# Reshaping a nanobody interface with riboflavin kinase

An exposed β-strand offers backbone hydrogen bonds, but a binder that pairs with it must also accommodate the surrounding side chains. On riboflavin kinase from the Patescibacteria group, the site combined strands, the end of a helix and neighbouring loops. Carboxylates, which are costly to remove from water without a polar partner, lay beside aliphatic and aromatic groups, which favour burial.

The target sequence was: MQKCYRGVVIRGESTGTKLGFPTANIALEDVNISGTYAGTVVVDDILYEAGIYANQRRNILETHILDFSGDLYGKTITVTLHEKIRNDEEFINKKILSKTIANDILRVREYFDKP

The starting nanobody sequence was: EVQLVESGGGLVQPGGSLRLSCAASGRTLRDFATAWYRQAPGKGRELVAGINLLGRTRYADSVKGRFTISRDNAKNTLYLQMNSLRPEDTAVYYCAAVRRHRPSSLVFIPVPGAYWGQGTLVTVSS

This is the structural model for those sequences.
Amino acid sequence: MQKCYRGVVIRGESTGTKLGFPTANIALEDVNISGTYAGTVVVDDILYEAGIYANQRRNILETHILDFSGDLYGKTITVTLHEKIRNDEEFINKKILSKTIANDILRVREYFDKP
Amino acid sequence: EVQLVESGGGLVQPGGSLRLSCAASGRTLRDFATAWYRQAPGKGRELVAGINLLGRTRYADSVKGRFTISRDNAKNTLYLQMNSLRPEDTAVYYCAAVRRHRPSSLVFIPVPGAYWGQGTLVTVSS
Repeated sequence: MQKCYRGVVIRGESTGTKLGFPTANIALEDVNISGTYAGTVVVDDILYEAGIYANQRRNILETHILDFSGDLYGKTITVTLHEKIRNDEEFINKKILSKTIANDILRVREYFDKP
Repeated sequence: EVQLVESGGGLVQPGGSLRLSCAASGRTLRDFATAWYRQAPGKGRELVAGINLLGRTRYADSVKGRFTISRDNAKNTLYLQMNSLRPEDTAVYYCAAVRRHRPSSLVFIPVPGAYWGQGTLVTVSS
């Protein structure tokens, strides 16, 4: 069974948002997941495709919804993890991190495009 | 707010054919990615076939060449034509619909927020 997380979107900055990849964040209580995933988000009865980062240092699940620009603060979302695409990494600088996030998003799109 | 009702299940001999229907009400299926799933006794629910908002289809390997999914938006109905049926196809068949932000996606996974029918039993037996 795929892991599924439900929560209210919290206000606050994330590293992805500062680098141009805005996220909808919910509290993460599951200590047993890590890394970056392709997955889905359900909000307001609509299924979205997303890149999802399990941020254990901040205890949040950060979701970047593809092709979406709305504000979900205060809404309840349900996040489902589909496939892990990358393990946690240490980054030397913001340029490398930004490039890695951009590549993660491309891999998420590829996951949802495969036949 | 979408109701789905499957029909067309029954008992059929190996090699036979059945056509399942899934009638939708409340909303037009034009706005939904739709799929057929099946669940055999003691097993998990698995994708059989899906059709996205653009009319592109995906099939489980076990049914390719034997089953055809189609959708008639004017009748608001999803169909599954099942040919060359085998005992392994015995299951309860469910139709599902989900509103998707990206209409071209071919990933059909059971998700929270999908609408489901009650299921129709297909038994393939001598």

All structures and binding effects described here, however reasonable they seem, were computed rather than measured. In each round, a script made replacements in the running best, and the variant was compared with it.

Round 1. S105I and V111I altered the binder's CDR3 loop, where Ser105 hydrogen-bonded to target Glu49 and Val111 rested against target Leu47. The pair was predicted to be strongly deleterious, and the starting design remained the running best. No reliable pose emerged. Isoleucine has no hydroxyl to offer a carboxylate, a possible cause that could not be separated from the added bulk at binder position 111.

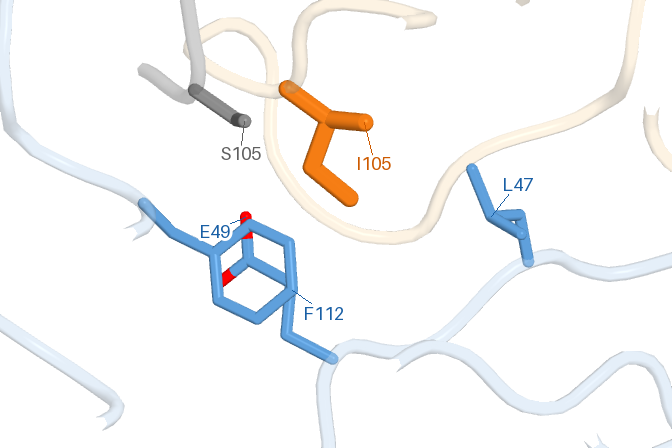
The S105I site is shown with target Leu47, Glu49 and Phe112, with the old side chain in gray, the new one in orange and target residues in blue. Each close-up shows one of several predicted models, with close polar atoms joined by dashes; the discussion ignores those that don't recur across predictions.

Round 2. Binder Arg100 formed a salt bridge with target Glu49 and, like binder Val111, lay against target Leu47. Replacing them through R100S and V111L was predicted to be deleterious. The variant could not be placed with confidence. Serine has neither the charge nor the reach of arginine, so it probably gave up both the ionic pairing and the packing.

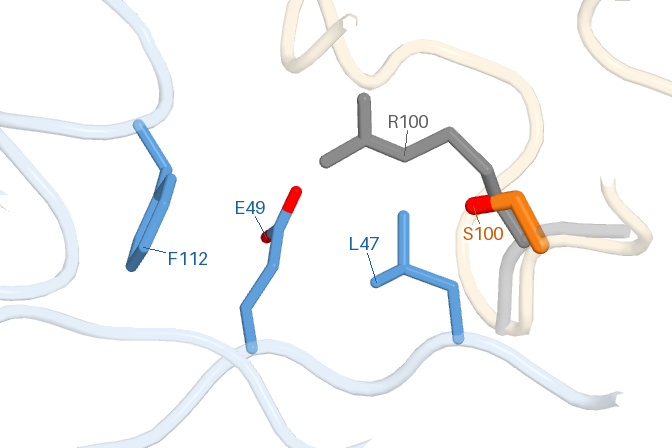
R100S is shown beside target Leu47, Glu49 and Phe112.

Round 3. R102K and S105K introduced lysines into CDR3. Binder Arg102 had packed against target Glu49, formed salt bridges with it and target Asp113, and hydrogen-bonded to the backbone of target Phe112, while binder Ser105 also bonded to that glutamate. The prediction was strongly deleterious, with no dependable pose. Positive charge alone seemed insufficient, perhaps because an ammonium group cannot reproduce the planar hydrogen bonding of a guanidinium, or because lysine did not fit in place of serine.

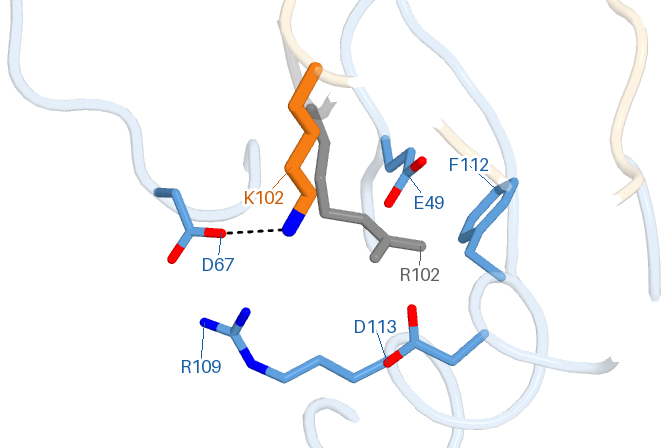
R102K appears among target Glu49, Asp67, Arg109, Phe112 and Asp113.

Round 4. R99M changed binder Arg99, which lay against target Ile46 and paired its backbone with that of target Leu47, while S105Y changed the serine bonded to target Glu49. Together they were predicted to be highly deleterious, and the binding geometry was left uncertain. Methionine can in principle keep a backbone bond and nonpolar packing, so crowding by the tyrosine was a plausible, though unproven, explanation.

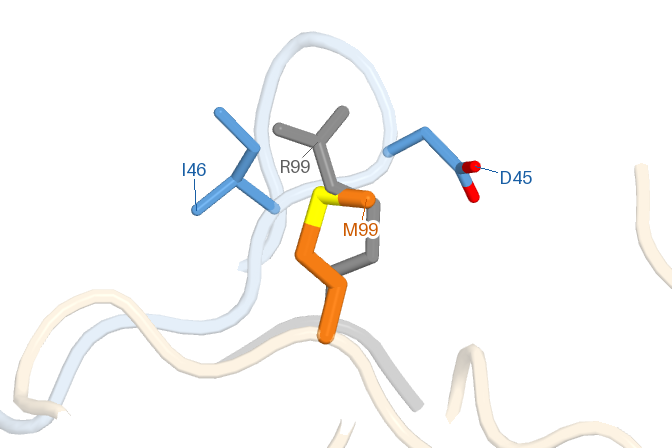
R99M is drawn with target Asp45 and Ile46.

Round 5. R102H replaced the arginine bridging target Glu49 and Asp113, and P112I replaced a CDR3 proline that touched target Thr78. A strongly deleterious effect was predicted, without a trustworthy pose. Histidine is shorter than arginine and mostly uncharged, which would weaken salt bridges, and removing the proline may also have loosened the loop.

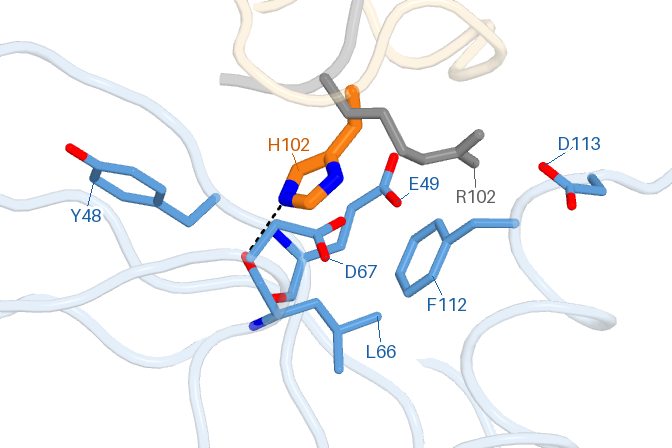
The view of R102H includes target Tyr48, Glu49, Asp67, Phe112 and Asp113.

Round 6. H101M came with S105L. Binder His101 had paired with the backbone of target Leu47, leaned on target Tyr48 and hydrogen-bonded to the backbone of target Asp67; binder Ser105 had engaged target Glu49. The variant was predicted to be severely deleterious and had no well-defined placement. Both new side chains were nonpolar, so polar groups on the target may have been left without partners.

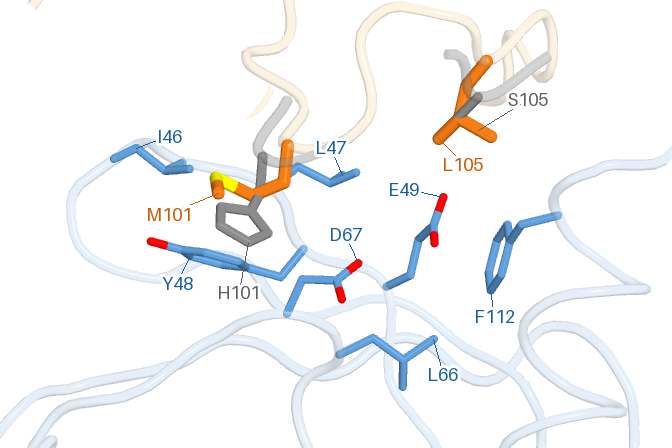
H101M and S105L are shown near target Leu47, Tyr48, Glu49 and Asp67.

Round 7. R99I and R102W exchanged the arginine beside target Ile46 and the arginine paired with target Glu49 and Asp113. This combination was predicted to be strongly deleterious. No credible pose was available to inspect, but removing positive charge and presenting a bulky indole to carboxylates probably suited this acidic surface poorly.

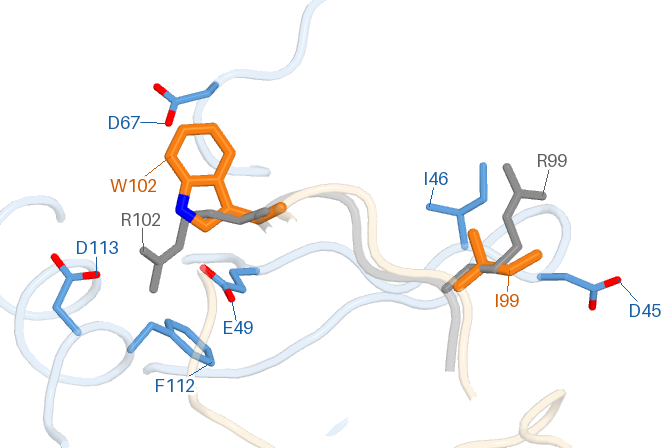
R102W and R99I appear with target Asp45, Ile46, Glu49 and Asp113.

Round 8. Binder Tyr115 packed against and hydrogen-bonded to target Asp45, while binder Arg102 bridged target Glu49 and Asp113. R102Y with Y115N was predicted to be highly deleterious, and the new contacts could not be assigned. Tyrosine cannot supply arginine's charge, and asparagine lacks tyrosine's ring and reach, so separate acidic patches may have lost their partners at once.

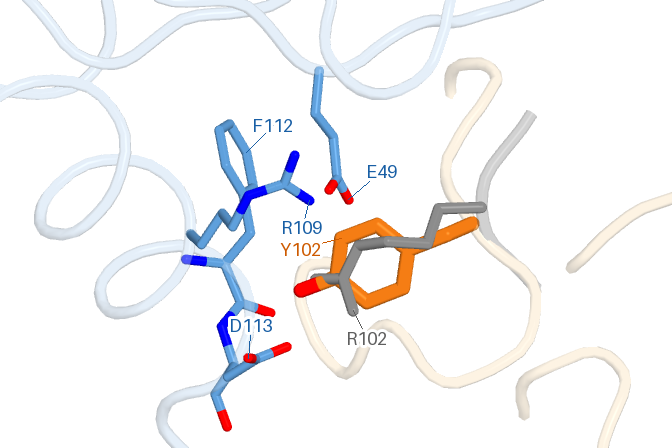
R102Y, laid onto the earlier design's pose, is shown with target Glu49, Arg109, Phe112 and Asp113.

Round 9. R58Q altered a CDR2 arginine that only grazed target Pro115, and R100G removed the side chain contacting target Leu47 and Glu49. The effect was predicted to be strongly deleterious, with no convincing pose. Because binder Arg100 had been more closely engaged, its loss was the likelier cause, perhaps compounded by glycine's flexibility.

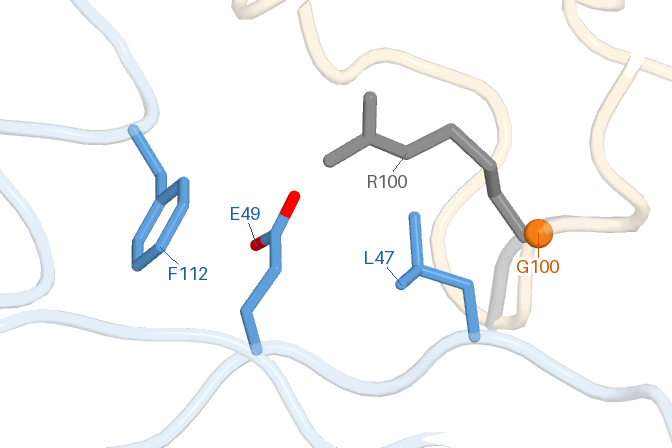
R100G is pictured alongside target Leu47, Glu49 and Phe112.

Round 10. R99Y and V111H put rings where binder Arg99 had touched target Ile46 and binder Val111 had touched target Leu47. They were predicted to be deleterious. Both new residues kept that packing, and Tyr99 retained the backbone bond to target Leu47. Binder Arg102 gained contact with target Leu66, and binder Leu106 with target Phe112 and Pro115, but binder Pro112 left target Thr78. The loop seemed to have shifted, although these contacts did not clearly explain the decline.

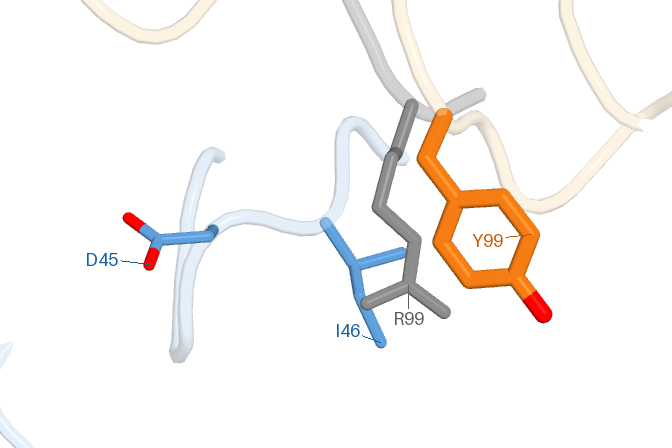
R99Y is shown next to target Asp45 and Ile46.

Round 11. S105R and Y115R substituted arginines for the residues hydrogen-bonded to target Glu49 and Asp45, respectively. The pair was predicted to be severely deleterious and yielded no reliable complex. Although the new charges were complementary to the target's, side-chain size and hydrogen-bond geometry apparently mattered more at one or both positions.

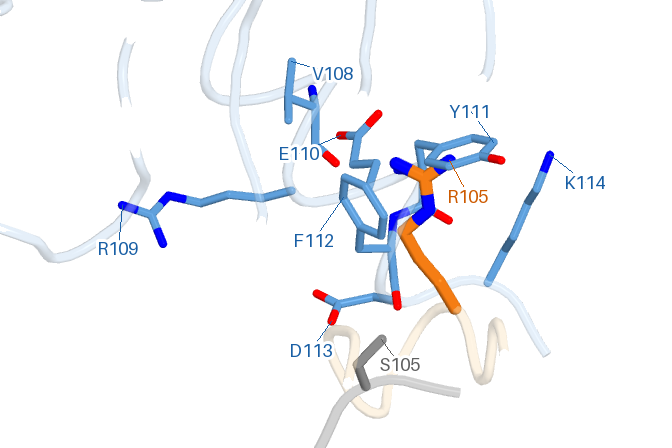
S105R, superimposed on the earlier design's pose, is shown with target residues Val108 through Lys114.

Round 12. R102T shortened the residue bridging target Glu49 and Asp113, and V107Y enlarged a CDR3 valine resting on target Phe112. The prediction was strongly deleterious, and the pose was unresolved. Threonine could not form the salt bridges, a sufficient explanation in light of earlier rounds, so little could be inferred about the tyrosine.

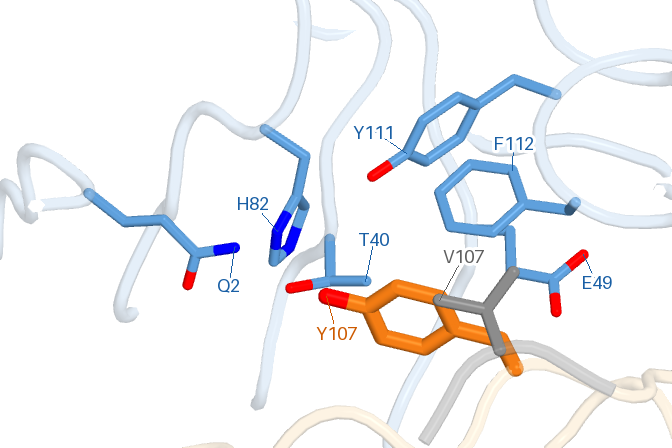
V107Y is drawn among target Thr40, Glu49, His82, Tyr111 and Phe112.

Round 13. I109F and A114V changed CDR3 Ile109, which lay against target His82, and CDR3 Ala114, which had no persistent target contact. The replacements were predicted to be beneficial, and both were carried forward in the new running best. Binder Phe109 kept the contact with target His82 and also reached target Tyr111, whereas binder Val114 still had no steady partner. Broader aromatic packing was the likely reason, though an effect of valine on loop shape could not be excluded.

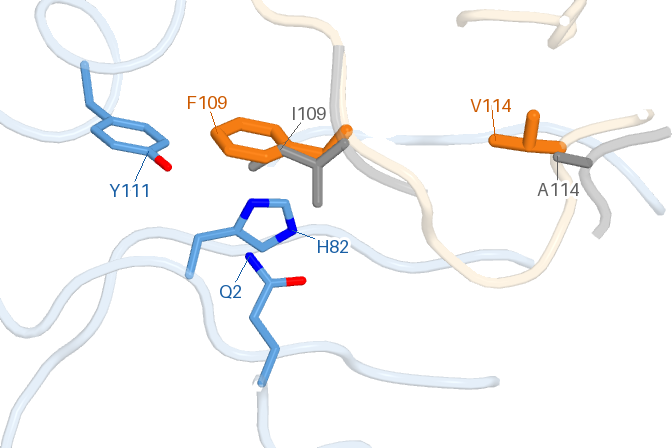
I109F and A114V are shown with target Gln2, His82 and Tyr111.

Round 14. In the new running best, binder Ser105 hydrogen-bonded to target Glu49 and the backbone of target Phe112, and binder Leu106 rested on target Pro115. Trimming them through S105A and L106G was predicted to be deleterious. Ala105 made no lasting contact, and Gly106 only brushed target residues Phe112 to Lys114, although binder Phe109 gained packing against target Phe112. Since alanine adds no bulk, the decline suggested a role for the serine hydroxyl, the leucine's packing, or both.

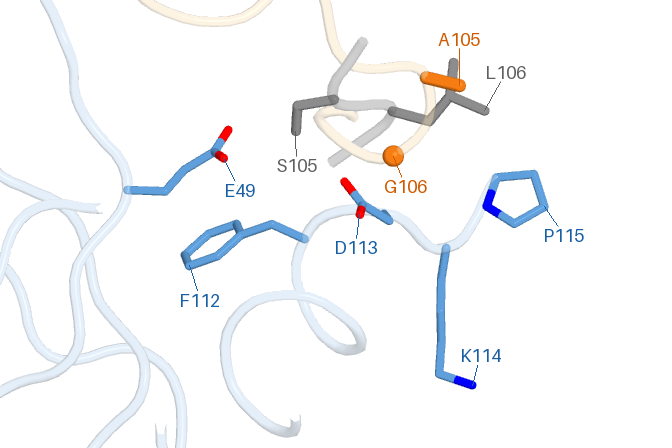
L106G and S105A appear beside target Glu49 and target residues Phe112 through Pro115.

Round 15. R100W replaced the arginine contacting target Leu47 and Glu49, and P112L replaced the proline now nestled against target Cys4 and Thr78. This variant was predicted to be strongly deleterious and could not be positioned reliably. Tryptophan offered nonpolar surface but no charge, consistent with a need for the salt bridge, while leucine may have removed a useful backbone restraint.

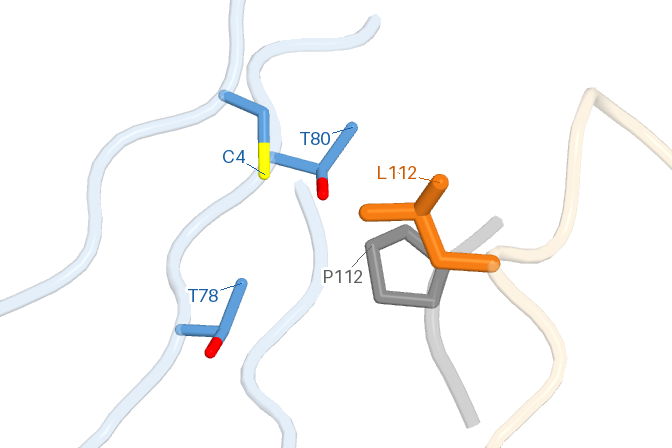
P112L is shown with target Cys4, Thr78 and Thr80.

Round 16. V107K and P110D introduced charges where binder Val107 touched target Phe112 and binder Pro110 skimmed target Gln2. A beneficial effect was predicted, and both joined the running best. Lys107 lay against target Tyr111 and Phe112 and hydrogen-bonded to the backbone of target Lys114, while Asp110 remained peripheral. Binder Phe109 traded target Tyr111 for target Thr40 and Phe112. Binder Arg102 lost a salt bridge to target Asp67 but also moved clear of the like charge on target Arg109. Lysine's long hydrocarbon stem and polar tip plausibly suited this helix end, although neither replacement was tested alone.

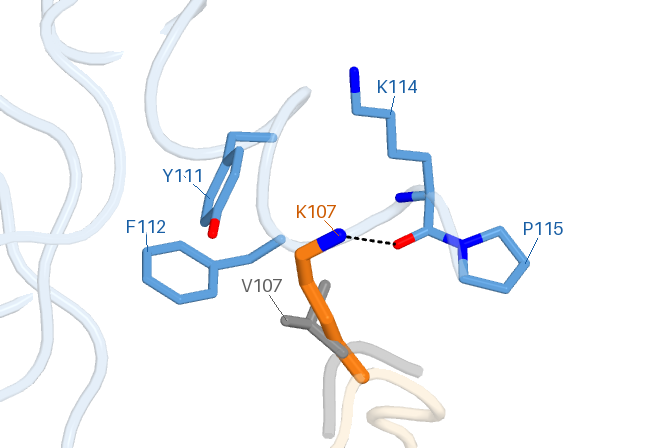
V107K is pictured with target Tyr111, Phe112, Lys114 and Pro115.

Round 17. L106P changed a leucine by then only lightly touching target Pro115, and Y115W changed the tyrosine packed against and bonded to target Asp45. They were predicted to be deleterious. Binder Pro106 met target Asp113, and binder Trp115 kept its packing but not the hydrogen bond. Binder Arg56 reached target Pro115, and binder Ser105 and Lys107 bonded to the backbone of target Phe112. However, binder Arg27, Arg58 and Arg99 lost their respective contacts with target Asp45, Pro115 and Ile46. Depriving that aspartate of both a hydrogen bond and a salt bridge may have outweighed the gains.

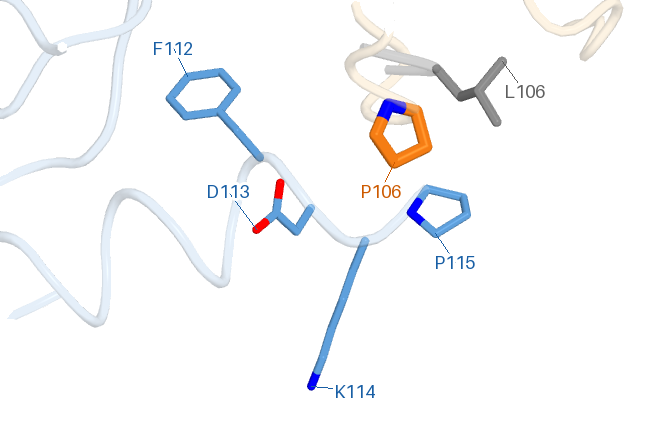
L106P is drawn beside target Phe112, Asp113, Lys114 and Pro115.

Round 18. R99N and H101G shortened the binder residues whose backbones paired with target Leu47. Arg99 had also touched target Ile46, and His101 had engaged target Tyr48 and Asp67. The pair was predicted to be neutral, and the running best was retained. Asn99 preserved the arginine's contacts, Gly101 kept only the backbone pairing, and binder Phe109 lost contact with target Thr40. This stretch therefore seemed to contribute largely through its main chain.

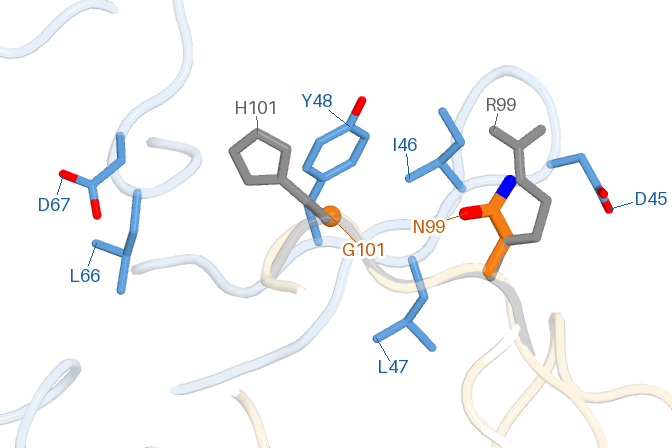
H101G and R99N are shown with target Ile46, Leu47, Tyr48 and Asp67.

The best design overall came from round 16 and carried V107K, I109F, P110D and A114V. Together these replacements were predicted to be strongly beneficial relative to the start, although confidence in the modelled interface was only moderate.

Its sequence was: EVQLVESGGGLVQPGGSLRLSCAASGRTLRDFATAWYRQAPGKGRELVAGINLLGRTRYADSVKGRFTISRDNAKNTLYLQMNSLRPEDTAVYYCAAVRRHRPSSLKFFDVPGVYWGQGTLVTVSS

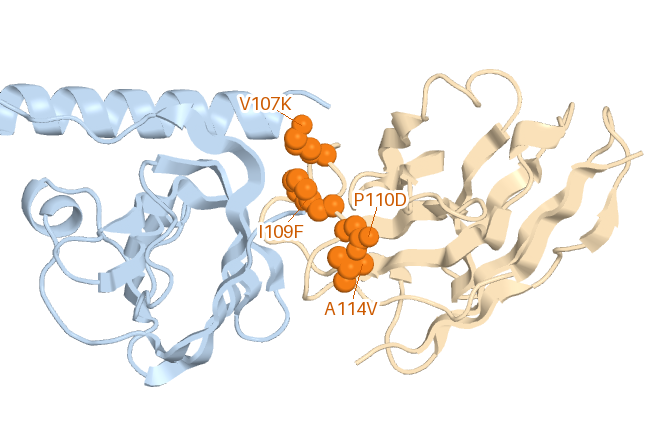
The whole final complex is shown with the target in pale blue, the binder in pale orange and the side chains that differ from the start as orange spheres.

Against this target, the predictions favoured a CDR3 that paired the backbone of its residues 99 and 101 with target Leu47, where smaller binder side chains could be tolerated. Beside this pairing, they favoured binder Arg100 and Arg102 for target Glu49, with the latter also reaching target Asp113. Binder Tyr115 and CDR1 Arg27 supplied a hydrogen bond and a positive charge to target Asp45.

The preferred packing came from an aromatic ring at binder position 109, against target Thr40, His82 and Phe112, and a long, polar-tipped side chain at binder position 107, along target Tyr111 and Phe112. Compact binder residues completed the surface: Val98 on target Leu47, Val111 on target Thr80, and Pro112 on target Cys4 and Thr78.

The predictions disfavoured replacing binder Arg100 or Arg102, enlarging binder Ser105 or Val111, and giving up binder Pro112 or the hydroxyls of binder Ser105 and Tyr115. Because every replacement was tested with a partner, each of these preferences remained an inference.